Q: The target is DNA polymerase-3 subunit alpha from Arachidicoccus rhizosphaerae, possibly just one domain of it, with this sequence: MTCLGYLVCIKHTATKKDQRRLHFGNFLDPEGAWLDTVHFPDSAANFPFRGRGFYAFTGIVMEDFGVLTVSVTFMEKVGIKTG

The starting binder is this nanobody, numbered sequentially along the chain: QVQLQESGGGLVQPGGSLRLSCAASGRPILDYRIGWFRQAPGKGREFVASIWVVADYTDYTDSVKGRFTISRDNAKNTMYLQMNNLKPEDTATYYCARISFRALDVDESNADHWGQGTQVTVSS

Predicted structure:
């Protein structure tokens, strides 16, 4: 599944000396619906968050207590397209 | 819906080991965060360990770190808990459950699809 979304905020697990952090993203899609993401350590390292803005991301979709969550396997920040 | 069933409990002496299994049916465990809770008599269910199966990412409560190891076998659709160096305070009914993918501070309110439980007793 490939999505386009505006990154609103990032959360992460606490720093642990024996384990790298998980990151969670909250995005708004073009229809204004929330998309929640999880970024495991290798994904977050390979495809880092680069601040608020639009991102294209790909991943596995799962339902989590009535909310869709995407486990991100690819992500890039996208620029404003020239019209 | 995923359905979960625990097995592998028993009576063991302090310092011993047990391996618990959580067999899943209905849906692949790859789609879930699954984990173990335990309940001693007169207490609520407390979080023990979990795994986000898709990334093999694990989390443990402090009291079991270094002694317990969570793992899975996707082909058998089964999650495991290897419990080493068992102590009397590990005595409890152990449950497996689906856990919210995004729960950071896990308790029983973040979990559902509970199994039936398997008893672990650590006694001399």
């Amino acid at each position: 599944m490939t999505c386009l979304g505006y990154l609103v905020c990032i959360k992460h697990t606490a720093t642990k000396k024996d384990q790298r952090r998980l990151h969670f993203g909250n995005f708004l899609d073009p229809e204004g619906a929330w998309l929640d993401t999880v970024h495991f350590p290798d994904s977050a390292a390979n495809f880092p968050f680069r601040g608020r803005g639009f991102y294209a991301f790909t991943g596995i979709v799962m339902e989590d207590f009535g909310v869709l969550t995407v486990s991100v396997t690819f992500m890039e920040k996208v620029g404003i397209k020239t019209g | 819906q995923v359905q979960l069933q625990e097995s592998g409990g028993g009576l063991v002496q302090p310092g011993g080991s047990l391996r618990l299994s959580c067999a899943a049916s209905g849906r692949p465990i790859l789609d879930y965060r699954i984990g173990w809770f335990r309940q001693a008599p007169g207490k609520g269910r407390e979080f023990v360990a979990s795994i986000w199966v898709v990334a093999d990412y694990t989390d443990y409560t402090d009291s079991v770190k270094g002694r317990f190891t969570i793992s899975r076998d996707n082909a058998k659709n089964t999650m495991y808990l290897q419990m080493n160096n068992l102590k009397p305070e590990d005595t409890a009914t152990y449950y497996c459950a689906r856990i919210s993918f995004r729960a950071l501070d896990v308790d029983e309110s973040n979990a559902d699809h509970w199994g039936q439980g398997t008893q672990v007793t650590v006694s001399s």

A: Every structure and every effect on binding here is a computed prediction, not a measurement.

Q: What happens when the binder takes W52L and F101L together?

A: Predicted affinity decreases sharply. In the starting design, W52 in CDR2 rests against target L22 and F40. F101 in CDR3 meets target V38, F40, M62 and D64, and its backbone hydrogen-bonds to D64. The candidate has no reliable binding position. Leucines may be too small to replace these rings, though the pair cannot show which edit matters more. The starting design remains the template, the best so far, on which each candidate is built.

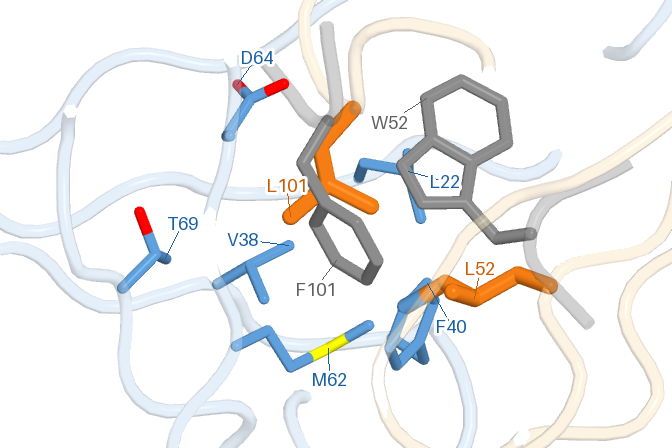
W52L and F101L near target L22, V38, F40, M62 and D64, with old side chains gray, new ones orange and target residues blue. The close-ups each come from a single predicted structure, whose polar contacts are dashed; some don't hold up in repeat predictions, and the text doesn't count them.

Q: How does I99D in CDR3 fare?

A: It is predicted to be very harmful. Binder I99 only grazes target F65, yet with aspartate the model cannot place the nanobody with confidence. So slight a contact does not explain the loss; perhaps the charge disturbs the loop's shape.

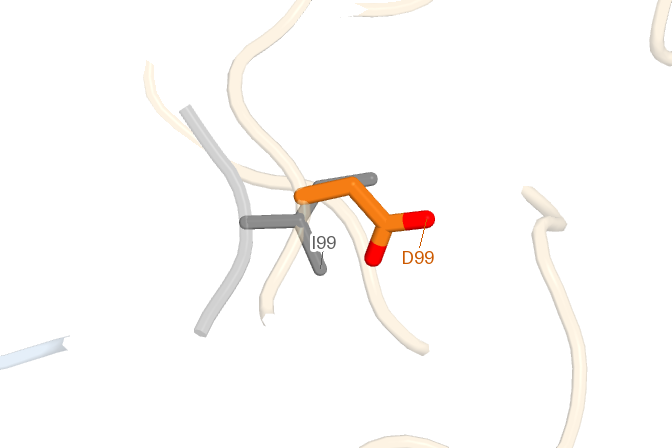
I99D, with no target residue close enough to be drawn.

Q: What about Y57K in CDR2?

A: This candidate ranks far lower. Binder Y57 lies against target Q19, L22, F40 and P41 and hydrogen-bonds to the backbone of R20. With lysine, no dependable complex emerges. A flexible, positive chain is probably a poor substitute for a broad ring, especially near the target's arginines.

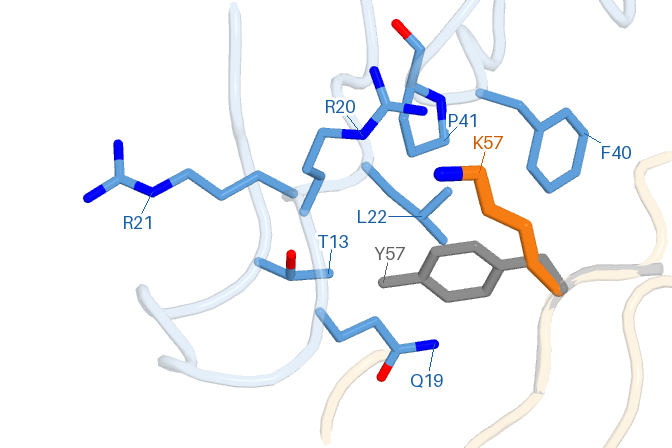
Y57K laid onto the earlier design's pose, near target Q19, R20, L22, F40 and P41.

Q: And V54Y, in the same loop?

A: Predicted affinity decreases. Binder V54 makes a nonpolar contact with target F40, while the tyrosine version has no trustworthy docking position. Tyrosine's shape or hydroxyl may fit badly here, but the contacts cannot tell us.

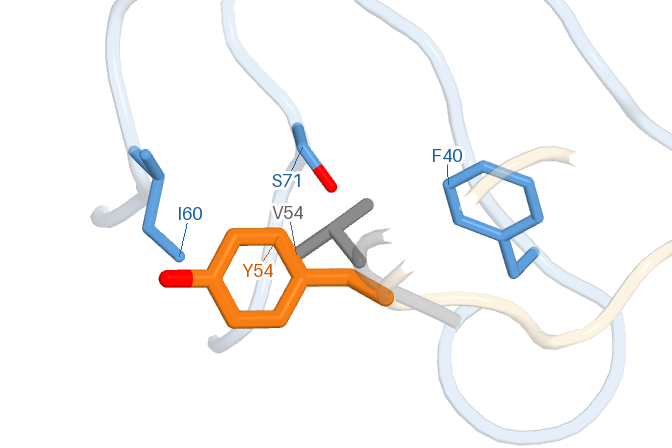
V54Y laid onto the earlier design's pose, near target F40, I60 and S71.

Q: What does W52L do alone?

A: It is predicted to be harmful, though less so than when paired with F101L. The binding position again becomes uncertain. Leucine is hydrophobic too, so the contact with target L22 and F40 seems to need the size or flat face of a ring.

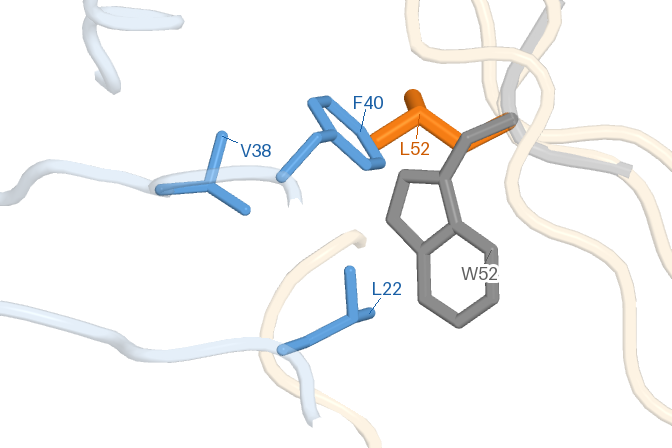
W52L laid onto the earlier design's pose, near target L22, V38 and F40.

Q: What is the effect of R102K in CDR3?

A: Predicted affinity increases, and this becomes the template. Binder R102 touches target F24 and forms salt bridges with D36 and D64. Lysine keeps those bridges, while the backbone hydrogen bond switches from target D64 to K11. Binder Y57 also shifts, leaving target F40 for T13 and R21. The slimmer side chain may let the loop settle better while still answering the acidic patch.

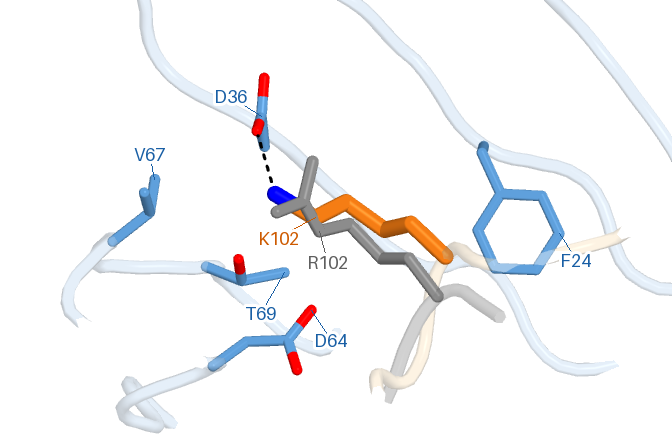
R102K near target F24, D36 and D64.

Q: How do Y57F and A103D do together?

A: The pair ranks much lower. Binder F57 still meets target L22 and P41, but without the hydroxyl it loses the hydrogen bonds to T13 and the R20 backbone. Nearby, binder T58 loses its backbone bonds to target K16 and Q19, and binder D59 its salt bridge with K16. Position 103 has no lasting target contact either way. This suggests the hydroxyl anchors CDR2, although A103D could contribute indirectly.

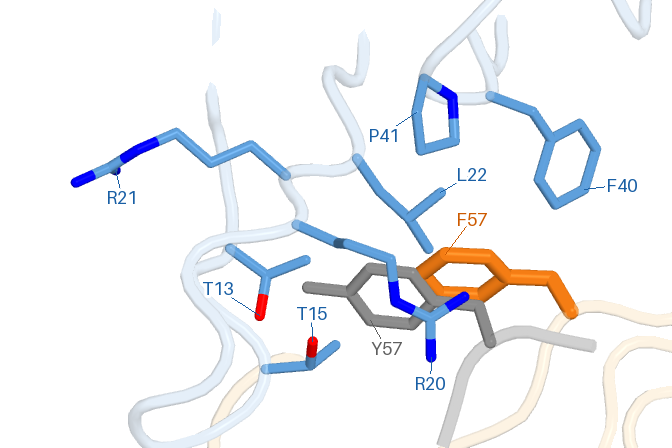
Y57F near target T13, T15, R20, L22, F40 and P41.

Q: What comes of L104F with D112K, both in CDR3?

A: Together they are predicted to be harmful. Binder L104 sits against target K11, T13 and F24; phenylalanine trades K11 for H12. Binder K112 touches target F65 just as the aspartate does. The backbone bond from binder K102 to target K11 disappears, as do binder Y57's hydrogen bond to T13 and its contact with R21. Either edit could be responsible.

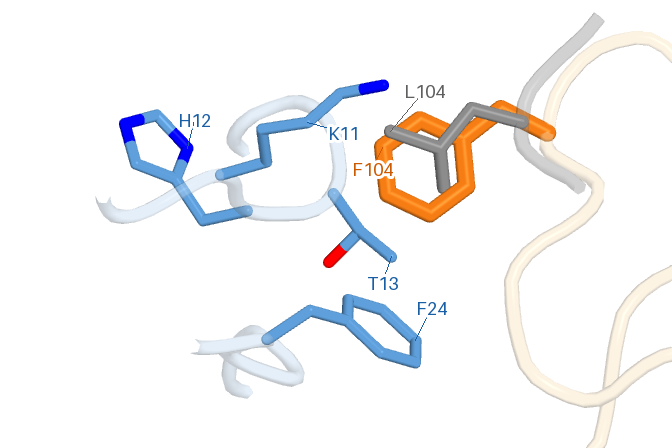
L104F, from the paired candidate, near target K11, H12, T13 and F24.

Q: And L104F by itself?

A: It also ranks lower, so this edit is costly even without D112K. The ring meets target H12 and F24 but gives up K11 and T13. Binder K102 loses both its bond to target K11 and its salt bridge with D64. The rigid ring plausibly nudges this stretch of CDR3 out of place.

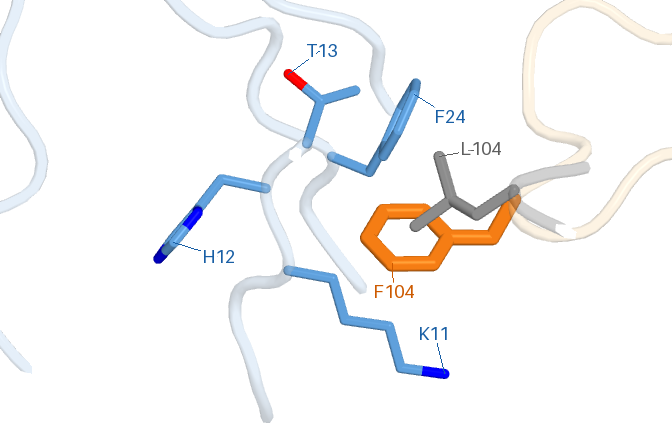
L104F alone, near target K11, H12, T13 and F24.

Q: What does V54W do?

A: It is predicted to be helpful, and joins R102K in the template. Where valine reaches only target F40, tryptophan spans F40, M62 and S71 and hydrogen-bonds to S71. Binder D31 in CDR1 gains contact with target M62, and binder Y57 returns from T13 and R21 to F40. Since tyrosine ranks below valine, the benefit probably comes from the particular reach of the indole ring and its NH group, beyond simply being aromatic.

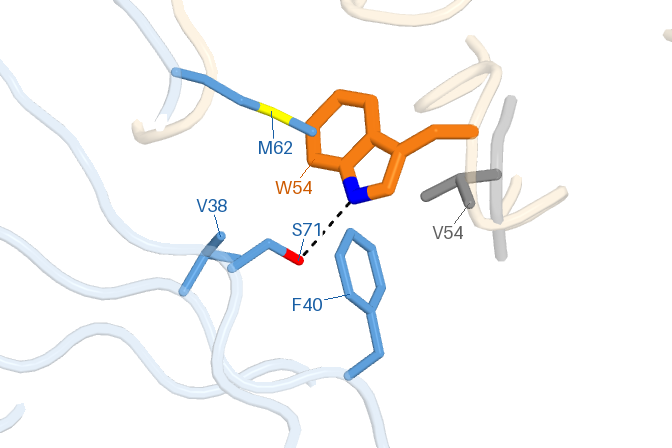
V54W near target V38, F40, M62 and S71.

Q: How about W52F?

A: This edit is predicted to be harmless, ranking about level with the template, which keeps W52. Phenylalanine preserves the contacts with target L22 and F40. Taken with the leucine result, that suggests an aromatic face matters here and a single ring is enough.

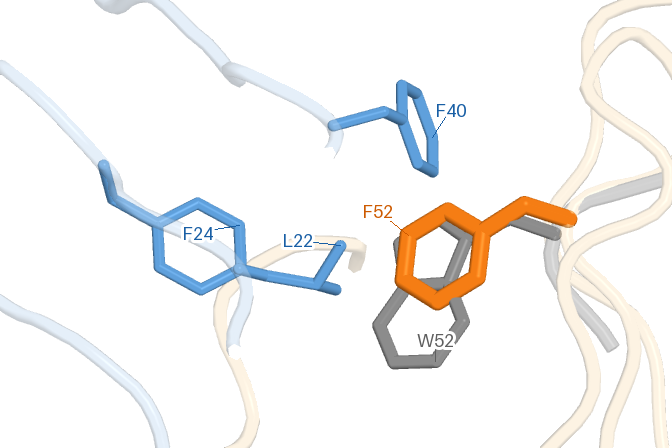
W52F near target L22, F24 and F40.

Q: What does the same substitution do at 54, W54F?

A: Predicted affinity decreases steeply. Phenylalanine keeps target F40 but misses M62 and cannot hydrogen-bond to S71. Binder D31 loses target M62 too, and binder Y57 moves toward T13, away from F40 and the R20 backbone. This site appears to use both tryptophan's larger surface and its hydrogen-bond donor.

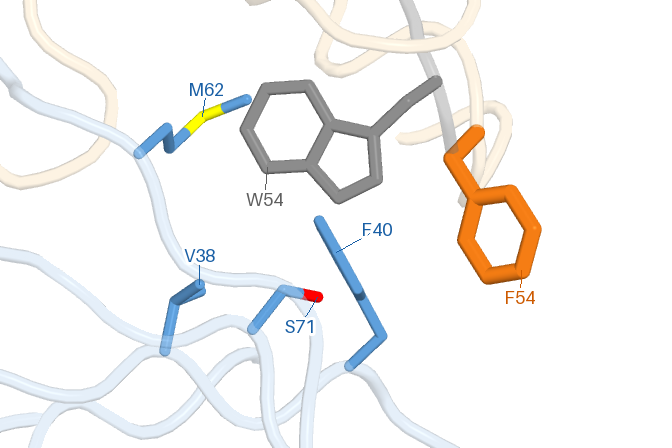
W54F near target V38, F40, M62 and S71.

Q: How does I99D behave on the current template?

A: Once again it ranks far lower, with no credible bound arrangement. Binder I99 only brushes target D64 and F65. Aspartate might be repelled by D64 or might unsettle CDR3, but these faint contacts leave the cause open.

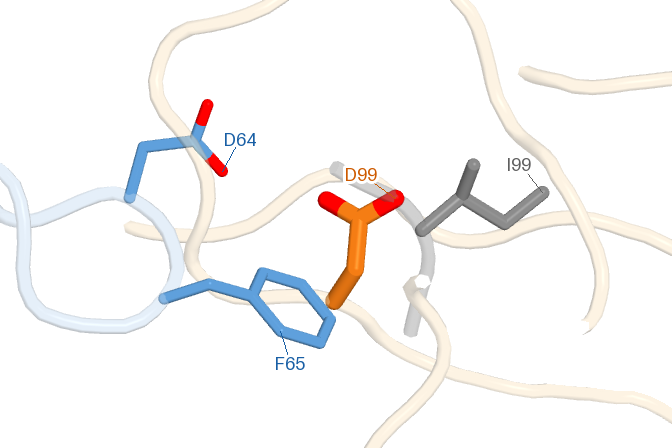
I99D laid onto the earlier design's pose, near target D64 and F65.

Q: What happens with F101N?

A: It is predicted to be strongly harmful. In the template, binder F101 lies against target M62, D64 and T69. Asparagine keeps the contact and backbone bond with D64 but loses the other residues, and binder D31 parts from M62. The backbone bond thus seems insufficient without a large nonpolar side chain covering this patch.

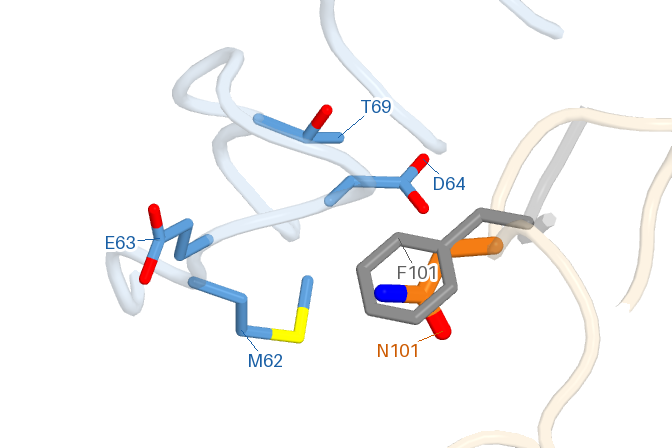
F101N near target M62, E63, D64 and T69.

Q: What about S100A with K102A?

A: Predicted affinity decreases. The alanines still touch target F65 and F24, respectively. However, binder S100's hydrogen bond to target D64 is gone, along with binder K102's salt bridge to D36 and backbone bond to K11. Binder W54 also slips off target F40 and M62. Polar partners for the aspartates likely help position the binder, though the two edits' shares cannot be separated.

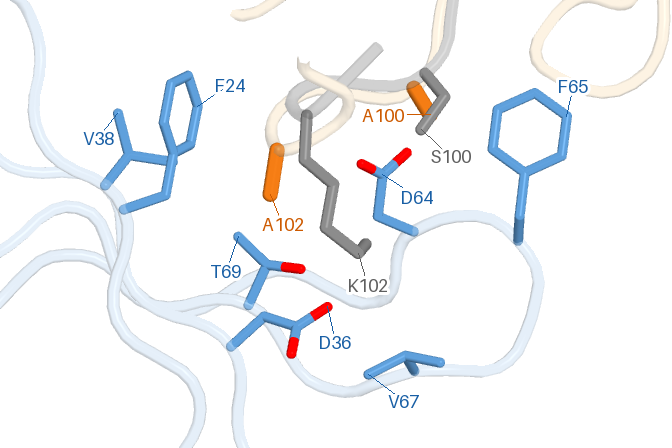
S100A and K102A near target F24, D36, D64 and F65.

Q: How does D31E with L104S compare?

A: It ranks lower than the template. Binder D31's contact with target M62 fades to a graze with glutamate. Serine at binder position 104 keeps target T13 but loses K11 and F24. Both edits thin out the packing, and either could account for the decline.

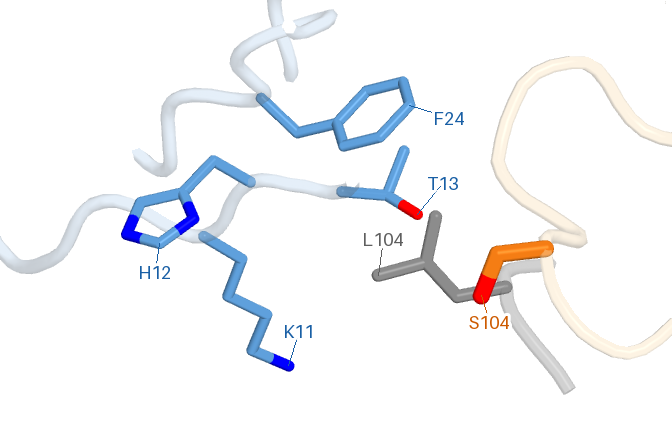
L104S near target K11, H12, T13 and F24.

Q: What is the result of I99V with D112S?

A: Predicted affinity increases, and both edits enter the template. Their own contacts hardly change: binder V99 skims target D64 and F65, and binder S112 still meets F65. Elsewhere, binder R98 gains a hydrogen bond to the backbone of target E63, while binder L104 loses target F24. Removing a negative charge near the target's acidic E63 and D64 may help, as may a smaller nonpolar residue at 99, but neither is tested alone.

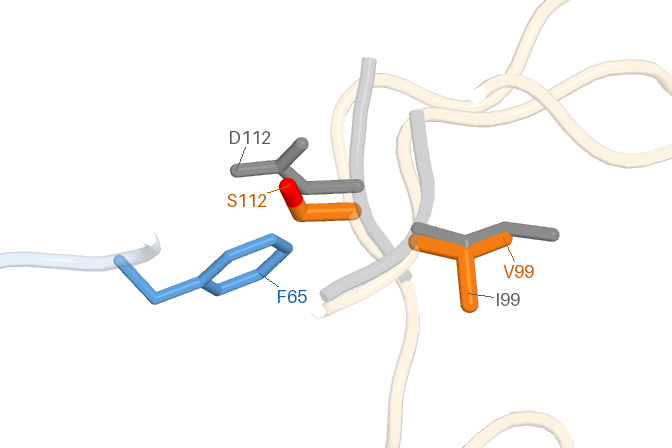
I99V and D112S near target F65.

Q: What does A55T in CDR2 do?

A: It is predicted to be harmful. Threonine touches target F40 just as alanine does. Binder L104 regains target F24, but the binder's framework K65 comes close to target K16, pairing like charges. That repulsion, or a branched polar group beside F40, might explain the cost.

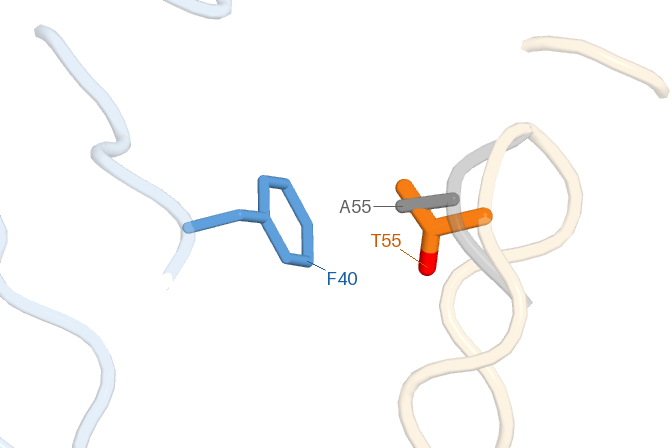
A55T near target F40.

Q: And W54F together with T58Q?

A: This candidate ranks far lower. Binder F54 loses target M62 and S71 and scarcely reaches F40. Binder Q58 keeps the backbone bond to target Q19 and adds one to K16, while binder D31 loses target M62 and binder F101 trades T69 for V38. The result echoes W54F alone, so T58Q does not rescue it, and its own effect is unclear.

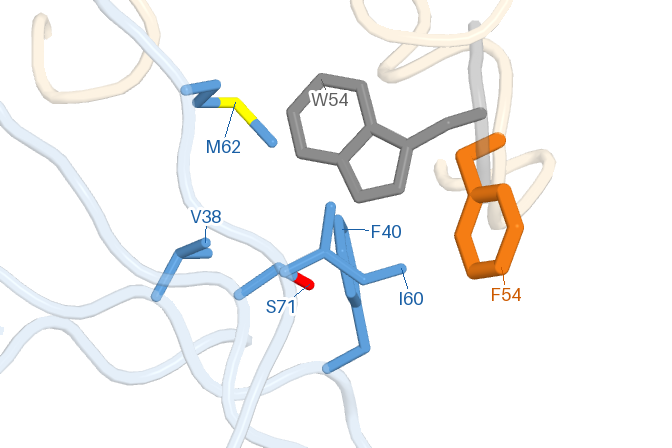
W54F near target V38, F40, I60, M62 and S71.

Q: Which design is best overall?

A: The template carrying V54W, I99V, R102K and D112S. It ranks far higher than the start, and its interface is predicted with confidence. Its sequence is: QVQLQESGGGLVQPGGSLRLSCAASGRPILDYRIGWFRQAPGKGREFVASIWVWADYTDYTDSVKGRFTISRDNAKNTMYLQMNNLKPEDTATYYCARVSFKALDVDESNASHWGQGTQVTVSS

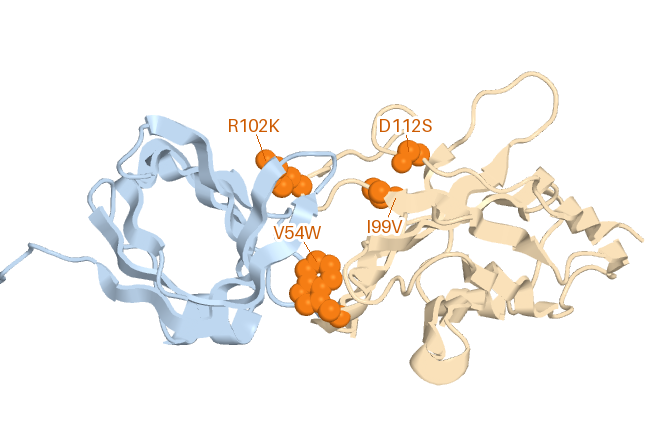
The whole final complex, with the target pale blue, the binder pale orange and side chains that differ from the start as orange spheres.

Q: What does this target want from a binder?

A: The predictions favor aromatic cover over the target's L22, F40 and M62. In CDR2, that means tryptophan or phenylalanine at 52, and specifically tryptophan at 54, where it also hydrogen-bonds to target S71. They favor a small alanine at 55 and tyrosine at 57, whose hydroxyl can reach the target's R20 backbone.

In CDR3, they favor phenylalanine at 101 against target M62 and T69, flanked by polar partners for the target's aspartates: serine at 100 for D64 and lysine at 102 for D36. Leucine suits 104, beside target K11 and T13. Valine at 99 and serine at 112 are favored as a pair, with binder R98 bonding to the target's E63 backbone.

The predictions argue against leucine at binder position 52, phenylalanine or tyrosine at 54, threonine at 55, lysine at 57, aspartate at 99, asparagine at 101 and phenylalanine at 104. They also discourage stripping the polar groups from 100 and 102 together.